# Reading a Nanobody Interface on 3-Isopropylmalate Dehydratase

## An aromatic face on the target

A phenylalanine near the end of the target's chain offers a binder a broad, greasy aromatic surface. Around it lie small alanines, a few aliphatic side chains and a scatter of charges. The target is bacterial 3-isopropylmalate dehydratase, an enzyme of leucine biosynthesis, and the sequence here may be one domain of it. The binder is a nanobody.

Nothing here is measured: the structures are modelled, and each effect is judged from how a structure prediction model scores the interface. Whether any of these designs really binds is unknown.

Target sequence: MKRLFKGKAWKFGDCLDSGNINGVMAGVDPEFHKKVQPGDIIVAGINFGMGSSSENAPRSLKDAGIAAVIAESISNIYLRTLINLGLPAIECSGISQVVEEGDELEVNLESGEVRNLSNGAARRFAPFSDGTIAILDKGGLIPFLRETLARDEV

Starting binder: QVQLQESGGGLVQAGDSLRLSCAASGRTGNIKLMGWFRQAPGKEREFVAASALADAVADSVKGRFTISRNNAKNTVYLQMNSLKPEDTAVYYCVALELKRDPETGGLRFKAYWGQGTQVTVSS

Predicted starting complex, target first:
């Protein structure tokens, strides 16, 4: 996984639950699966992934090739589930105020910065822990375990 | 040094439940992940479940197996419901200790394995 990457932003609102998110945002836009491209970035407001803990919705984002989810806040279970699937889940205060749909974002996971290349704005987020980075680098928890444990047990 | 002790295996019939336990002892302060792998006769060891940032289970056991962890006791549990003959295997507990390589400064994980506990599910 690249620690510095760019992607086109798709802007969504607040309080999105699993029904909204599943099928690659199908509960908000049934046609989004036709619009999104691998490497695109979801930008959302507060409480992304509220309520339900179904893995199907986070997995639909991963399978669509979403490079990151960046939101004002993300439910704890979604945050952890997305990271376990190898999809960076970023809580970034003020992000909705500086991003519009279609903007090109640059994300630096090492420095904890989101830069909007379309308008020059930037916002910061708390960098991921070393353990989280190790999981993301391998594309998720299961690939991480397979690689980490393969040489000892085979 | 970390030692892992599994318990709870046994012989059961299809449809039954079992709960496996794995207690870690020794220098456990830097254990970041505990989990379970299994190995059936003639097969490679395969992932079953892990407790880390969030819990994860293999697709083959999703909905039937649940992992949980008691951090105060450094113990991980695997609740196995609706057991099937294909679940027959030796179940191994694993723990990953996070270390920083003093020469490179990079992340390194050290794995500790239990001796395994047999689960046999008859039809």
């Amino acid at each position: 996984m690249k620690r510095l990457f760019k992607g086109k932003a798709w802007k969504f609102g607040d309080c999105l639950d699993s029904g909204n998110i599943n099928g690659v945002m199908a509960g908000v836009d049934p046609e989004f699966h036709k619009k999104v491209q691998p490497g695109d970035i979801i930008v959302a407001g507060i409480n992304f992934g509220m309520g339900s803990s179904s893995e199907n919705a986070p997995r639909s984002l991963k399978d669509a090739g979403i490079a990151a989810v960046i939101a004002e806040s993300i439910s704890n279970i979604y945050l952890r589930t997305l990271i376990n699937l190898g999809l960076p889940a970023i809580e970034c205060s003020g992000i909705s105020q500086v991003v519009e749909e279609g903007d090109e974002l640059e994300v630096n996971l090492e420095s904890g910065e989101v830069r909007n290349l379309s308008n020059g704005a930037a916002r910061r987020f708390a960098p991921f822990s070393d353990g989280t980075i190790a999981i993301l680098d391998k594309g998720g928890l299961i690939p991480f375990l397979r690689e980490t444990l393969a040489r000892d047990e085979v | 040094q970390v030692q892992l002790q599994e318990s709870g295996g046994g012989l059961v019939q299809a449809g039954d439940s079992l709960r496996l336990s794995c207690a870690a002892s020794g220098r456990t302060g830097n254990i970041k992940l505990m989990g379970w792998f299994r190995q059936a006769p003639g097969k490679e060891r395969e992932f079953v479940a892990a407790s880390a940032l969030a819990d994860a289970v293999a697709d083959s056991v999703k909905g039937r197996f649940t992992i949980s962890r008691n951090n105060a006791k450094n113990t991980v549990y695997l609740q196995m419901n609706s057991l099937k003959p294909e679940d027959t295997a030796v179940y191994y507990c694993v723990a990953l200790e996070l270390k920083r390589d003093p020469e490179t400064g990079g992340l390194r994980f050290k794995a500790y394995w239990g001796q395994g506990t047999q689960v046999t599910v008859s039809s």

Numbering runs sequentially along each chain, so it does not follow antibody schemes. The phenylalanine is the target's Phe144. In the starting model, binder Leu96 and Phe109 rest against it, both from CDR3. CDR2 covers the target's Arg80, and binder Arg100 lies near the target's Asp130. Each variant below is compared with the working design, the best so far.

## CDR2 over Ile135 and Leu141

Problem: What happens when three binder positions change together: lysine 32 to aspartate, alanine 52 to phenylalanine, and phenylalanine 109 to valine? Lys32 has no steady target contact, Ala52 only grazes the target's Leu141, and Phe109 sits on Ala134 and Phe144.

Solution: The set is predicted to be advantageous, and all three swaps enter the working design. Phe52 now covers the target's Ile135 and Leu141, while Val109 moves to Thr148. Asp32 still touches nothing steadily. A large greasy ring over two aliphatic residues is a plausible gain, but the swaps are not separated.

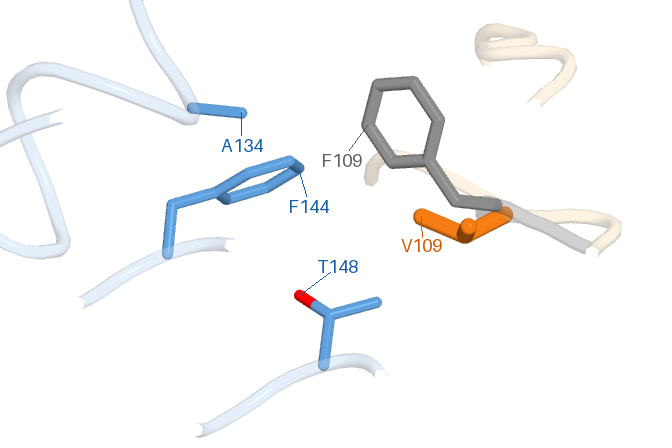
Close-up of phenylalanine 109 to valine, with the old side chain gray, the new one orange, and the target's Ala134, Phe144 and Thr148 blue. Each close-up shows one of several predicted models, with close polar atoms joined by dashes; the text counts only contacts that most of the models share.

Problem: Can CDR2 take a still larger ring and a stiffer backbone? This variant makes phenylalanine 52 to tryptophan and alanine 54 to proline. Phe52 lies on the target's Ile135 and Leu141. Ala54 touches Arg80, and its backbone hydrogen-bonds to Asn84.

Solution: Predicted affinity is far lower, so the working design keeps Phe52 and Ala54. The model does not settle on a reliable placement for either new residue, so there are no contacts to interpret. Tryptophan's extra bulk or proline's rigidity could be at fault; the pair cannot tell us which.

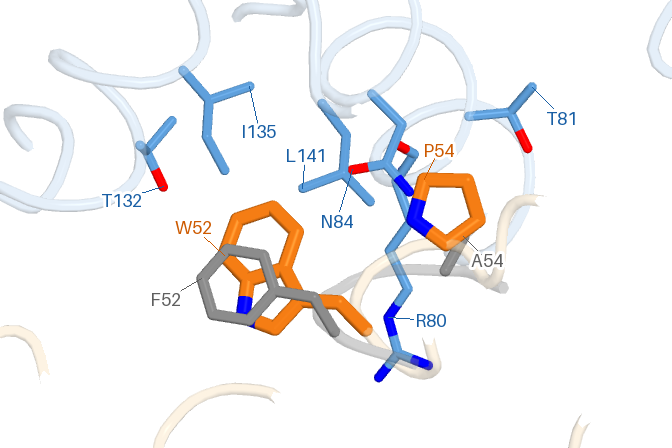
Close-up of phenylalanine 52 to tryptophan and alanine 54 to proline, laid onto the earlier design's pose, with the target's Arg80, Thr81, Asn84, Ile135, Leu141 and Leu145.

Problem: Would a charge serve at position 52, with a ring at position 33? The swaps are leucine 33 to phenylalanine and phenylalanine 52 to lysine. Leu33, in CDR1, rests on the target's Leu145, and Phe52 covers Ile135 and Leu141.

Solution: This variant is expected to be a weaker binder and is set aside. Its modelled position is too uncertain to read contacts from. A likely factor is that lysine brings a charge to a greasy patch, though the change at 33 may contribute.

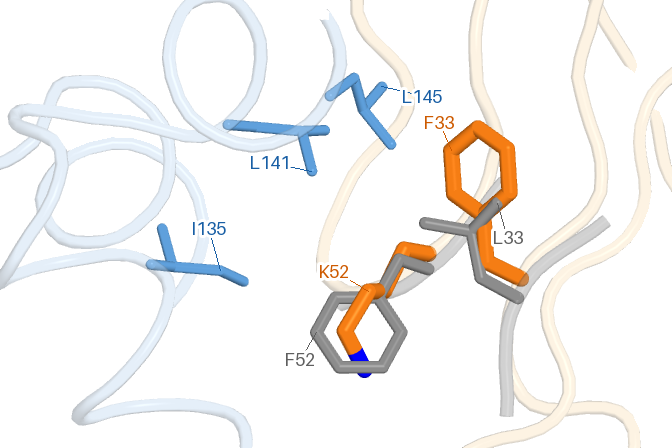
Close-up of leucine 33 to phenylalanine and phenylalanine 52 to lysine, with the target's Ile135, Leu141 and Leu145.

## CDR3 between Phe144 and Asp130

Problem: Does the shape of an aliphatic side chain matter in CDR3? Leucine 98 to isoleucine is tried with glycine 106 to glutamate. Leu98 only brushes the target's Phe144, and Gly106 has no steady contact.

Solution: Predicted affinity increases, and both swaps are carried forward. Ile98 now sits against the target's Gly131, Ala134 and Phe144, whereas Glu106 still reaches nothing steadily. Nearby, Leu96 regains Phe144 as Leu107 leaves it. The fuller greasy contact at 98 probably helps, but glutamate 106 came along and its share is unknown.

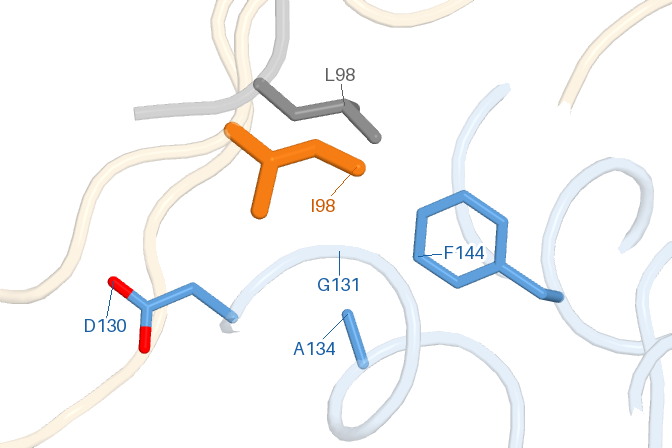
Close-up of leucine 98 to isoleucine, with the target's Asp130, Gly131, Ala134 and Phe144.

Problem: Must position 100 be charged? Here arginine 100 to proline comes with alanine 54 to leucine and leucine 107 to histidine. Arg100 forms salt bridges with the target's Glu110 and Asp130, despite Arg3 nearby. Ala54 touches Arg80 and bonds to Asn84 through its backbone; Leu107 lies on Asp130, Ile133 and Ala134.

Solution: The combination is predicted to be damaging, so none of it is kept. His107 gains hydrogen bonds to Arg3 and Asp130, and Leu54 adds contact with Thr81. Pro100 still touches Asp130 but cannot form a salt bridge. That lost charge pairing is the likeliest cost, though the trio is not separated.

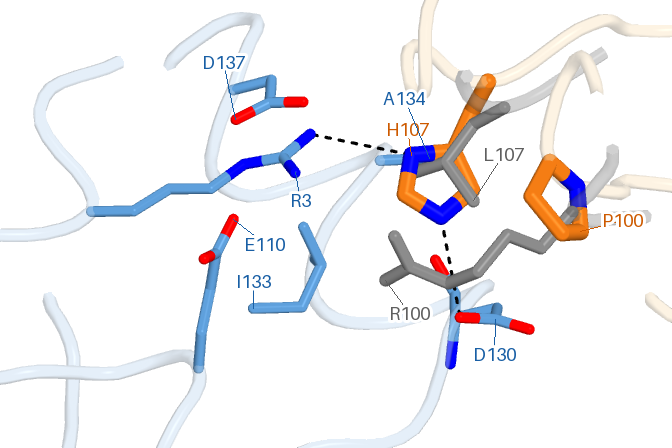
Close-up of arginine 100 to proline and leucine 107 to histidine, with the target's Arg3, Glu110, Asp130, Ile133, Ala134 and Asp137.

## The Leu149 edge and the CDR2 flank

Problem: Can polar groups improve the edge near the target's Leu149? The swaps are aspartate 55 to glycine, valine 109 to threonine, and alanine 111 to tyrosine. Asp55 grazes Asn84, Val109 sits on Phe144 and Thr148, and Ala111 lightly meets Leu149.

Solution: Predicted affinity is lower, and the working design is unchanged. Tyr111 does gain a hydrogen bond to the backbone of Thr148 and fuller contact with Leu149. Thr109, however, only skims Phe144 and Thr148, and binder Val94 and Leu96 both let go of Leu149. Threonine's polarity may suit Phe144 less well than valine, but any of the three could matter.

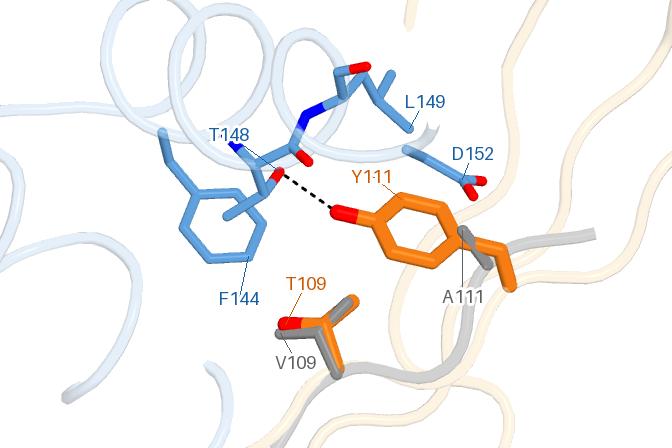
Close-up of valine 109 to threonine and alanine 111 to tyrosine, with the target's Phe144, Thr148, Leu149 and Asp152.

Problem: Is there room for larger side chains in CDR2? This variant combines alanine 50 to tyrosine, alanine 54 to leucine, and valine 57 to asparagine. Ala50 lies lightly near the target's Leu141 and Leu145, Ala54 meets Arg80 and Asn84, and Val57 just reaches Ile142.

Solution: It is expected to be a weaker binder, and the three swaps are dropped. Tyr50 covers Leu141 and Leu145, and Leu54 covers Arg80 and Thr81 but loses the backbone bond to Asn84. Asn57 has no steady contact. Binder Leu33 and Phe37 both lose Leu145, so the bulky tyrosine may be crowding them out.

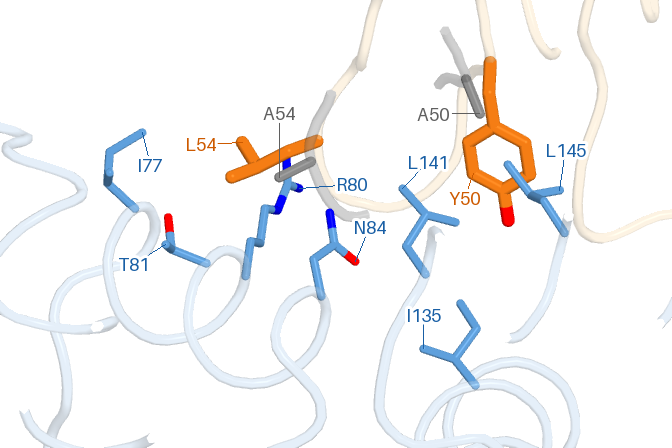
Close-up of alanine 50 to tyrosine and alanine 54 to leucine, with the target's Ile77, Arg80, Thr81, Asn84, Ile135, Leu141 and Leu145.

Problem: How much can one methyl group matter? Alanine 111 to glycine is tested alone, removing a side chain that makes only light contact with the target's Leu149.

Solution: The swap is predicted to be damaging, and Ala111 remains. Gly111 has no steady contact, while binder Leu53 picks up Thr132. The lost touch is small, so the contacts only partly explain the result; glycine's added flexibility may also count.

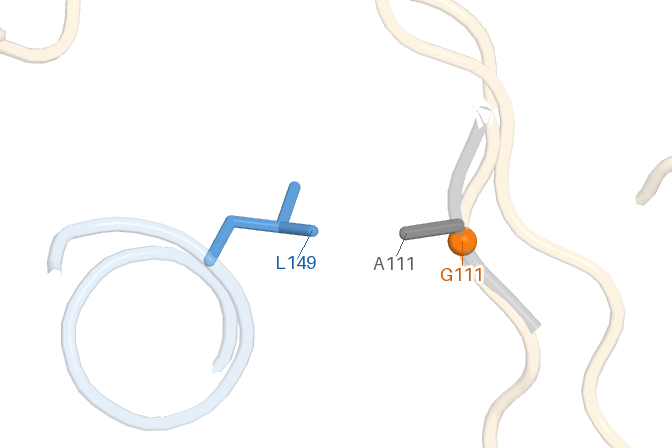
Close-up of alanine 111 to glycine, with the target's Leu149.

## CDR3 against Asp130 and Ala134

Problem: Could a positive charge at position 107 exploit the target's Asp130? Leucine 107 to lysine is paired with leucine 33 to phenylalanine. Leu107 touches Asp130, Ile133 and Ala134, and Leu33 touches Leu145.

Solution: Predicted affinity decreases sharply, so both leucines stay. The model gives no trustworthy arrangement for the new side chains. Lysine may sit poorly beside greasy Ile133 and Ala134 despite the nearby acid, but phenylalanine 33 shares the result.

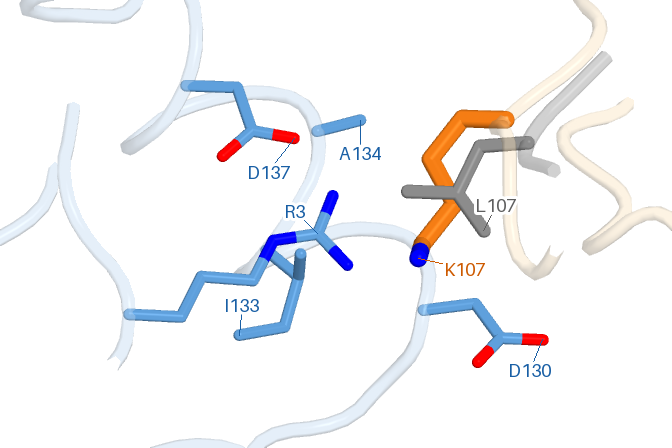
Close-up of leucine 107 to lysine, with the target's Arg3, Asp130, Ile133, Ala134 and Asp137.

Problem: What if position 107 stays greasy and only its shape changes? Leucine 107 to isoleucine is made alone, where leucine contacts the target's Asp130, Ile133 and Ala134.

Solution: The swap is predicted to be advantageous and joins the working design. Ile107 itself keeps only Ala134. Elsewhere, the backbones of binder Arg100 and Gly105 gain hydrogen bonds to the target's Asp130 and Arg3, while Leu53 loses its backbone bond to Arg80. A better-seated loop is possible, but these mixed contacts do not settle the reason.

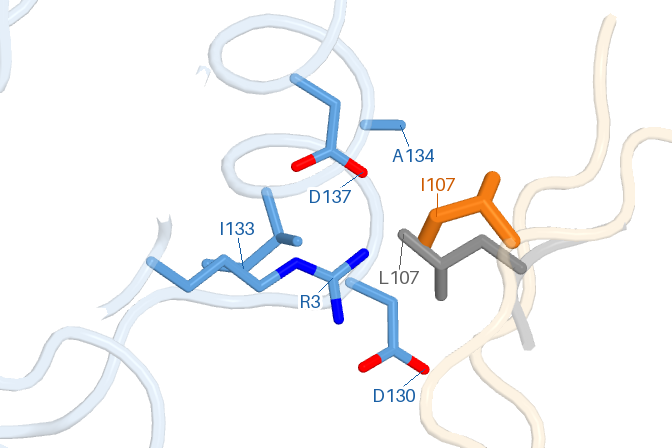
Close-up of leucine 107 to isoleucine, with the target's Arg3, Asp130, Ile133, Ala134 and Asp137.

Problem: Can greasy bulk replace charge at position 100? Arginine 100 to leucine is tried with leucine 53 to phenylalanine. Arg100 has salt bridges to the target's Glu110 and Asp130 plus a backbone bond to Asp130; Leu53 lies on Arg80 and Ile83.

Solution: Predicted affinity is lower, and the working design keeps both originals. Phe53 adds contact with Thr132, and binder Arg45 gains a salt bridge to Asp152. Leu100 keeps the backbone bond but loses both salt bridges, a probable cost beside two acids, though phenylalanine 53 is not cleared.

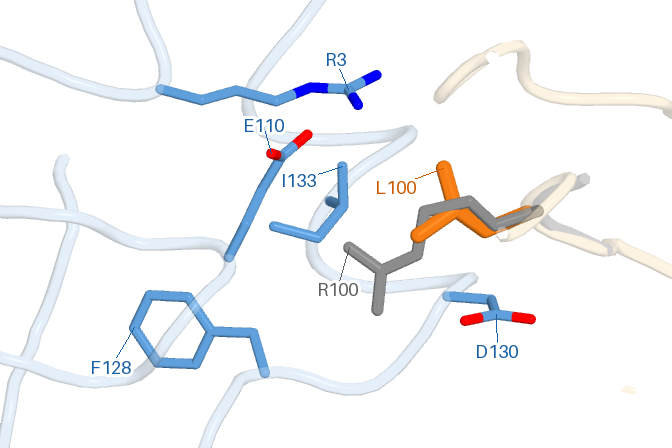
Close-up of arginine 100 to leucine, with the target's Arg3, Glu110, Phe128, Asp130 and Ile133.

## CDR2 beside Arg80, and a distant CDR3 position

Problem: How does CDR2 respond to alanine 54 to leucine, alanine 56 to valine, and valine 57 to proline together? Ala54 touches the target's Arg80 and bonds to Asn84 through its backbone, Ala56 rests on Ile142, and Val57 barely reaches Ile142.

Solution: This variant is expected to be a stronger binder, and all three swaps are carried forward. Leu54 covers Arg80 and Thr81 but gives up Asn84; Val56 shifts to Leu141; Pro57 has no steady contact. Leu53 regains its backbone bond to Arg80. Larger greasy side chains may fill the flank better, but no single swap can take the credit.

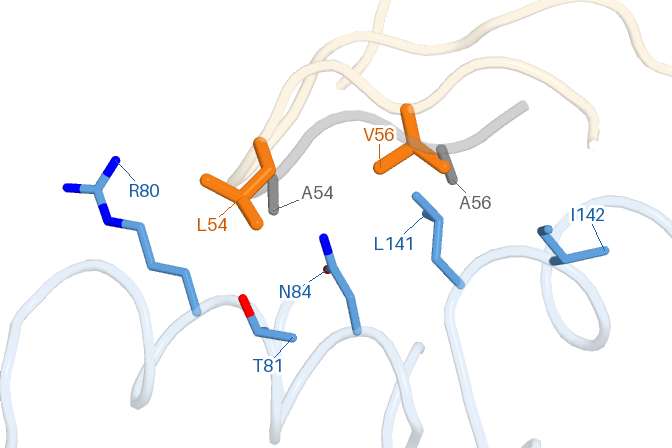
Close-up of alanine 54 to leucine and alanine 56 to valine, with the target's Arg80, Thr81, Asn84, Leu141 and Ile142.

Problem: Does a charge matter where the binder does not meet the target? Glutamate 103 to valine tests this in CDR3, at a residue with no steady target contact.

Solution: The swap is predicted to be tolerated, with essentially no change, and the working design keeps Glu103. Val103 makes no steady contact either, which fits the flat result.

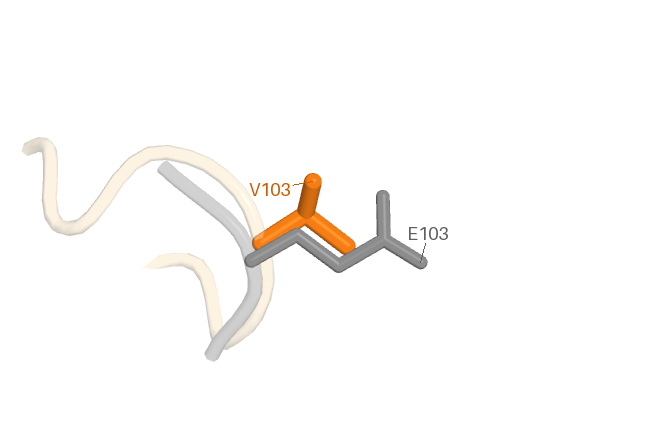
Close-up of glutamate 103 to valine, where no target residue is close enough to be drawn.

## CDR3 on Phe144, and CDR2 on Arg80

Problem: Will position 98 accept a charge? Isoleucine 98 to arginine comes with valine 109 to isoleucine. Ile98 touches the target's Asp130, Gly131 and Phe144, and Val109 touches Phe144 and Thr148.

Solution: The pair is predicted to be severely damaging, so neither swap is kept. The modelled placement is unreliable, leaving no new contacts to read. Trading a greasy side chain for a charged one against Phe144 is a likely cost, but isoleucine 109 could add to it.

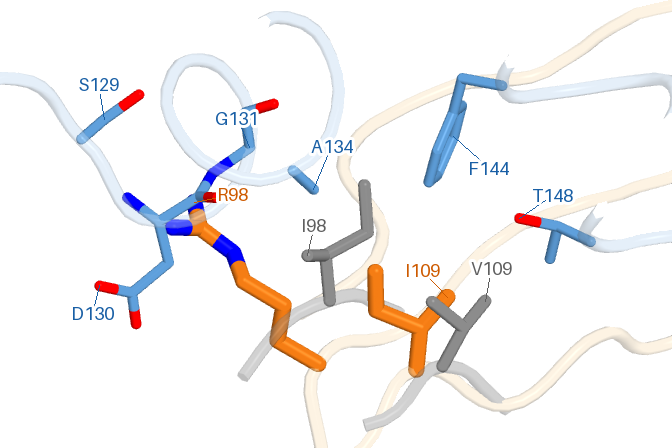
Close-up of isoleucine 98 to arginine and valine 109 to isoleucine, laid onto the earlier design's pose, with the target's Ser129, Asp130, Gly131, Ala134, Phe144 and Thr148.

Problem: Would a ring on binder position 96 suit the target's own ring? Leucine 96 to phenylalanine is made alone, where leucine rests on Phe144.

Solution: Predicted affinity falls heavily, and Leu96 stays. Yet Phe96 touches more of the target: Phe144, Leu145 and Thr148. Meanwhile Leu33 loses Leu145, Ile98 loses Phe144, and Arg100 loses its backbone bond to Asp130. The larger ring may disturb its neighbors, though the contacts do not fully explain so large a drop.

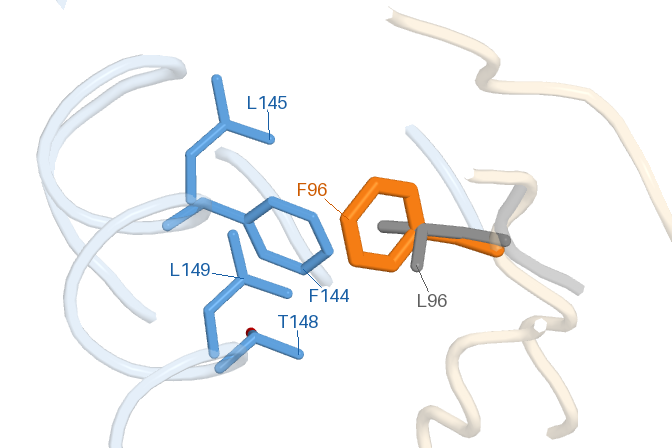
Close-up of leucine 96 to phenylalanine, with the target's Phe144, Leu145, Thr148 and Leu149.

Problem: Can position 53 trade grease for hydrogen bonding? Leucine 53 to arginine is tested alone. Leu53 lies on the target's Arg80 and Ile83 and bonds to Arg80 through its backbone.

Solution: The swap is predicted to be damaging, and Leu53 is retained. Arg53 gains a hydrogen bond to Thr132 but loses Ile83 and the backbone bond. It also sets one positive charge against another at Arg80, a plausible penalty.

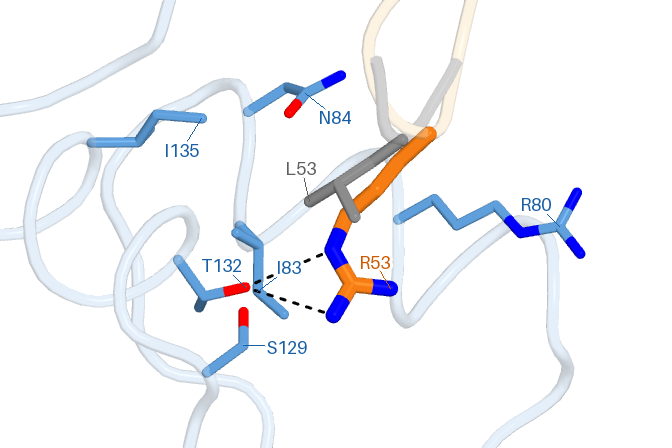
Close-up of leucine 53 to arginine, with the target's Arg80, Ile83, Asn84, Ser129, Thr132 and Ile135.

## The assembled interface

The best design overall is the one that took in leucine 54, valine 56 and proline 57. Its predicted affinity is far higher than the starting binder's, and its modelled interface is confident.

Final binder: QVQLQESGGGLVQAGDSLRLSCAASGRTGNIDLMGWFRQAPGKEREFVAASFLLDVPADSVKGRFTISRNNAKNTVYLQMNSLKPEDTAVYYCVALEIKRDPETGEIRVKAYWGQGTQVTVSS

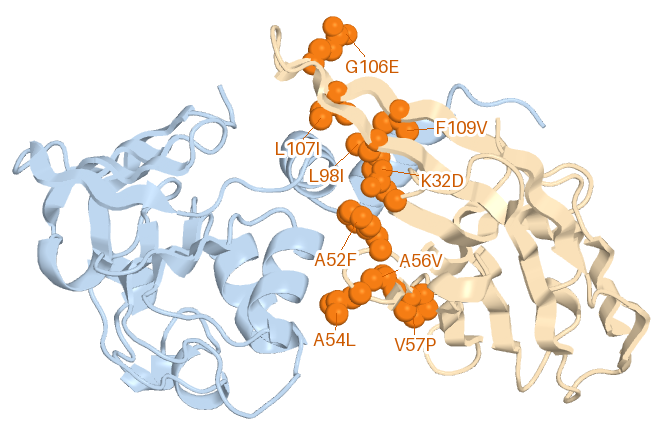
The whole final complex, with the target pale blue, the binder pale orange, and the side chains that differ from the start shown as orange spheres.

## What this target wants from a binder

The predictions favor a greasy CDR3 surface against the target's Phe144, built from Leu96, Ile98 and Val109. Position 96 has the clearest warning: phenylalanine alone is heavily damaging there. Arginine at 98 also fares badly, though only in a pair. At 107, isoleucine beats leucine by itself, while histidine and lysine appear only in losing combinations.

Beside the target's Glu110 and Asp130, they favor keeping Arg100. Both variants that remove its charge are weaker, although each carries other swaps.

In CDR2, Phe52 and Leu53 look worth keeping. Arginine at 53 is damaging alone; tryptophan and lysine at 52 fail only in company. Leu54 depends on its partners, appearing in two weaker sets and one stronger one. At the edges, they favor Leu33 and a small but not absent side chain at 111, where alanine outperforms glycine. Position 103 tolerates change.

Above all, avoid placing charge on greasy patches, and do not assume that more contact means tighter predicted binding.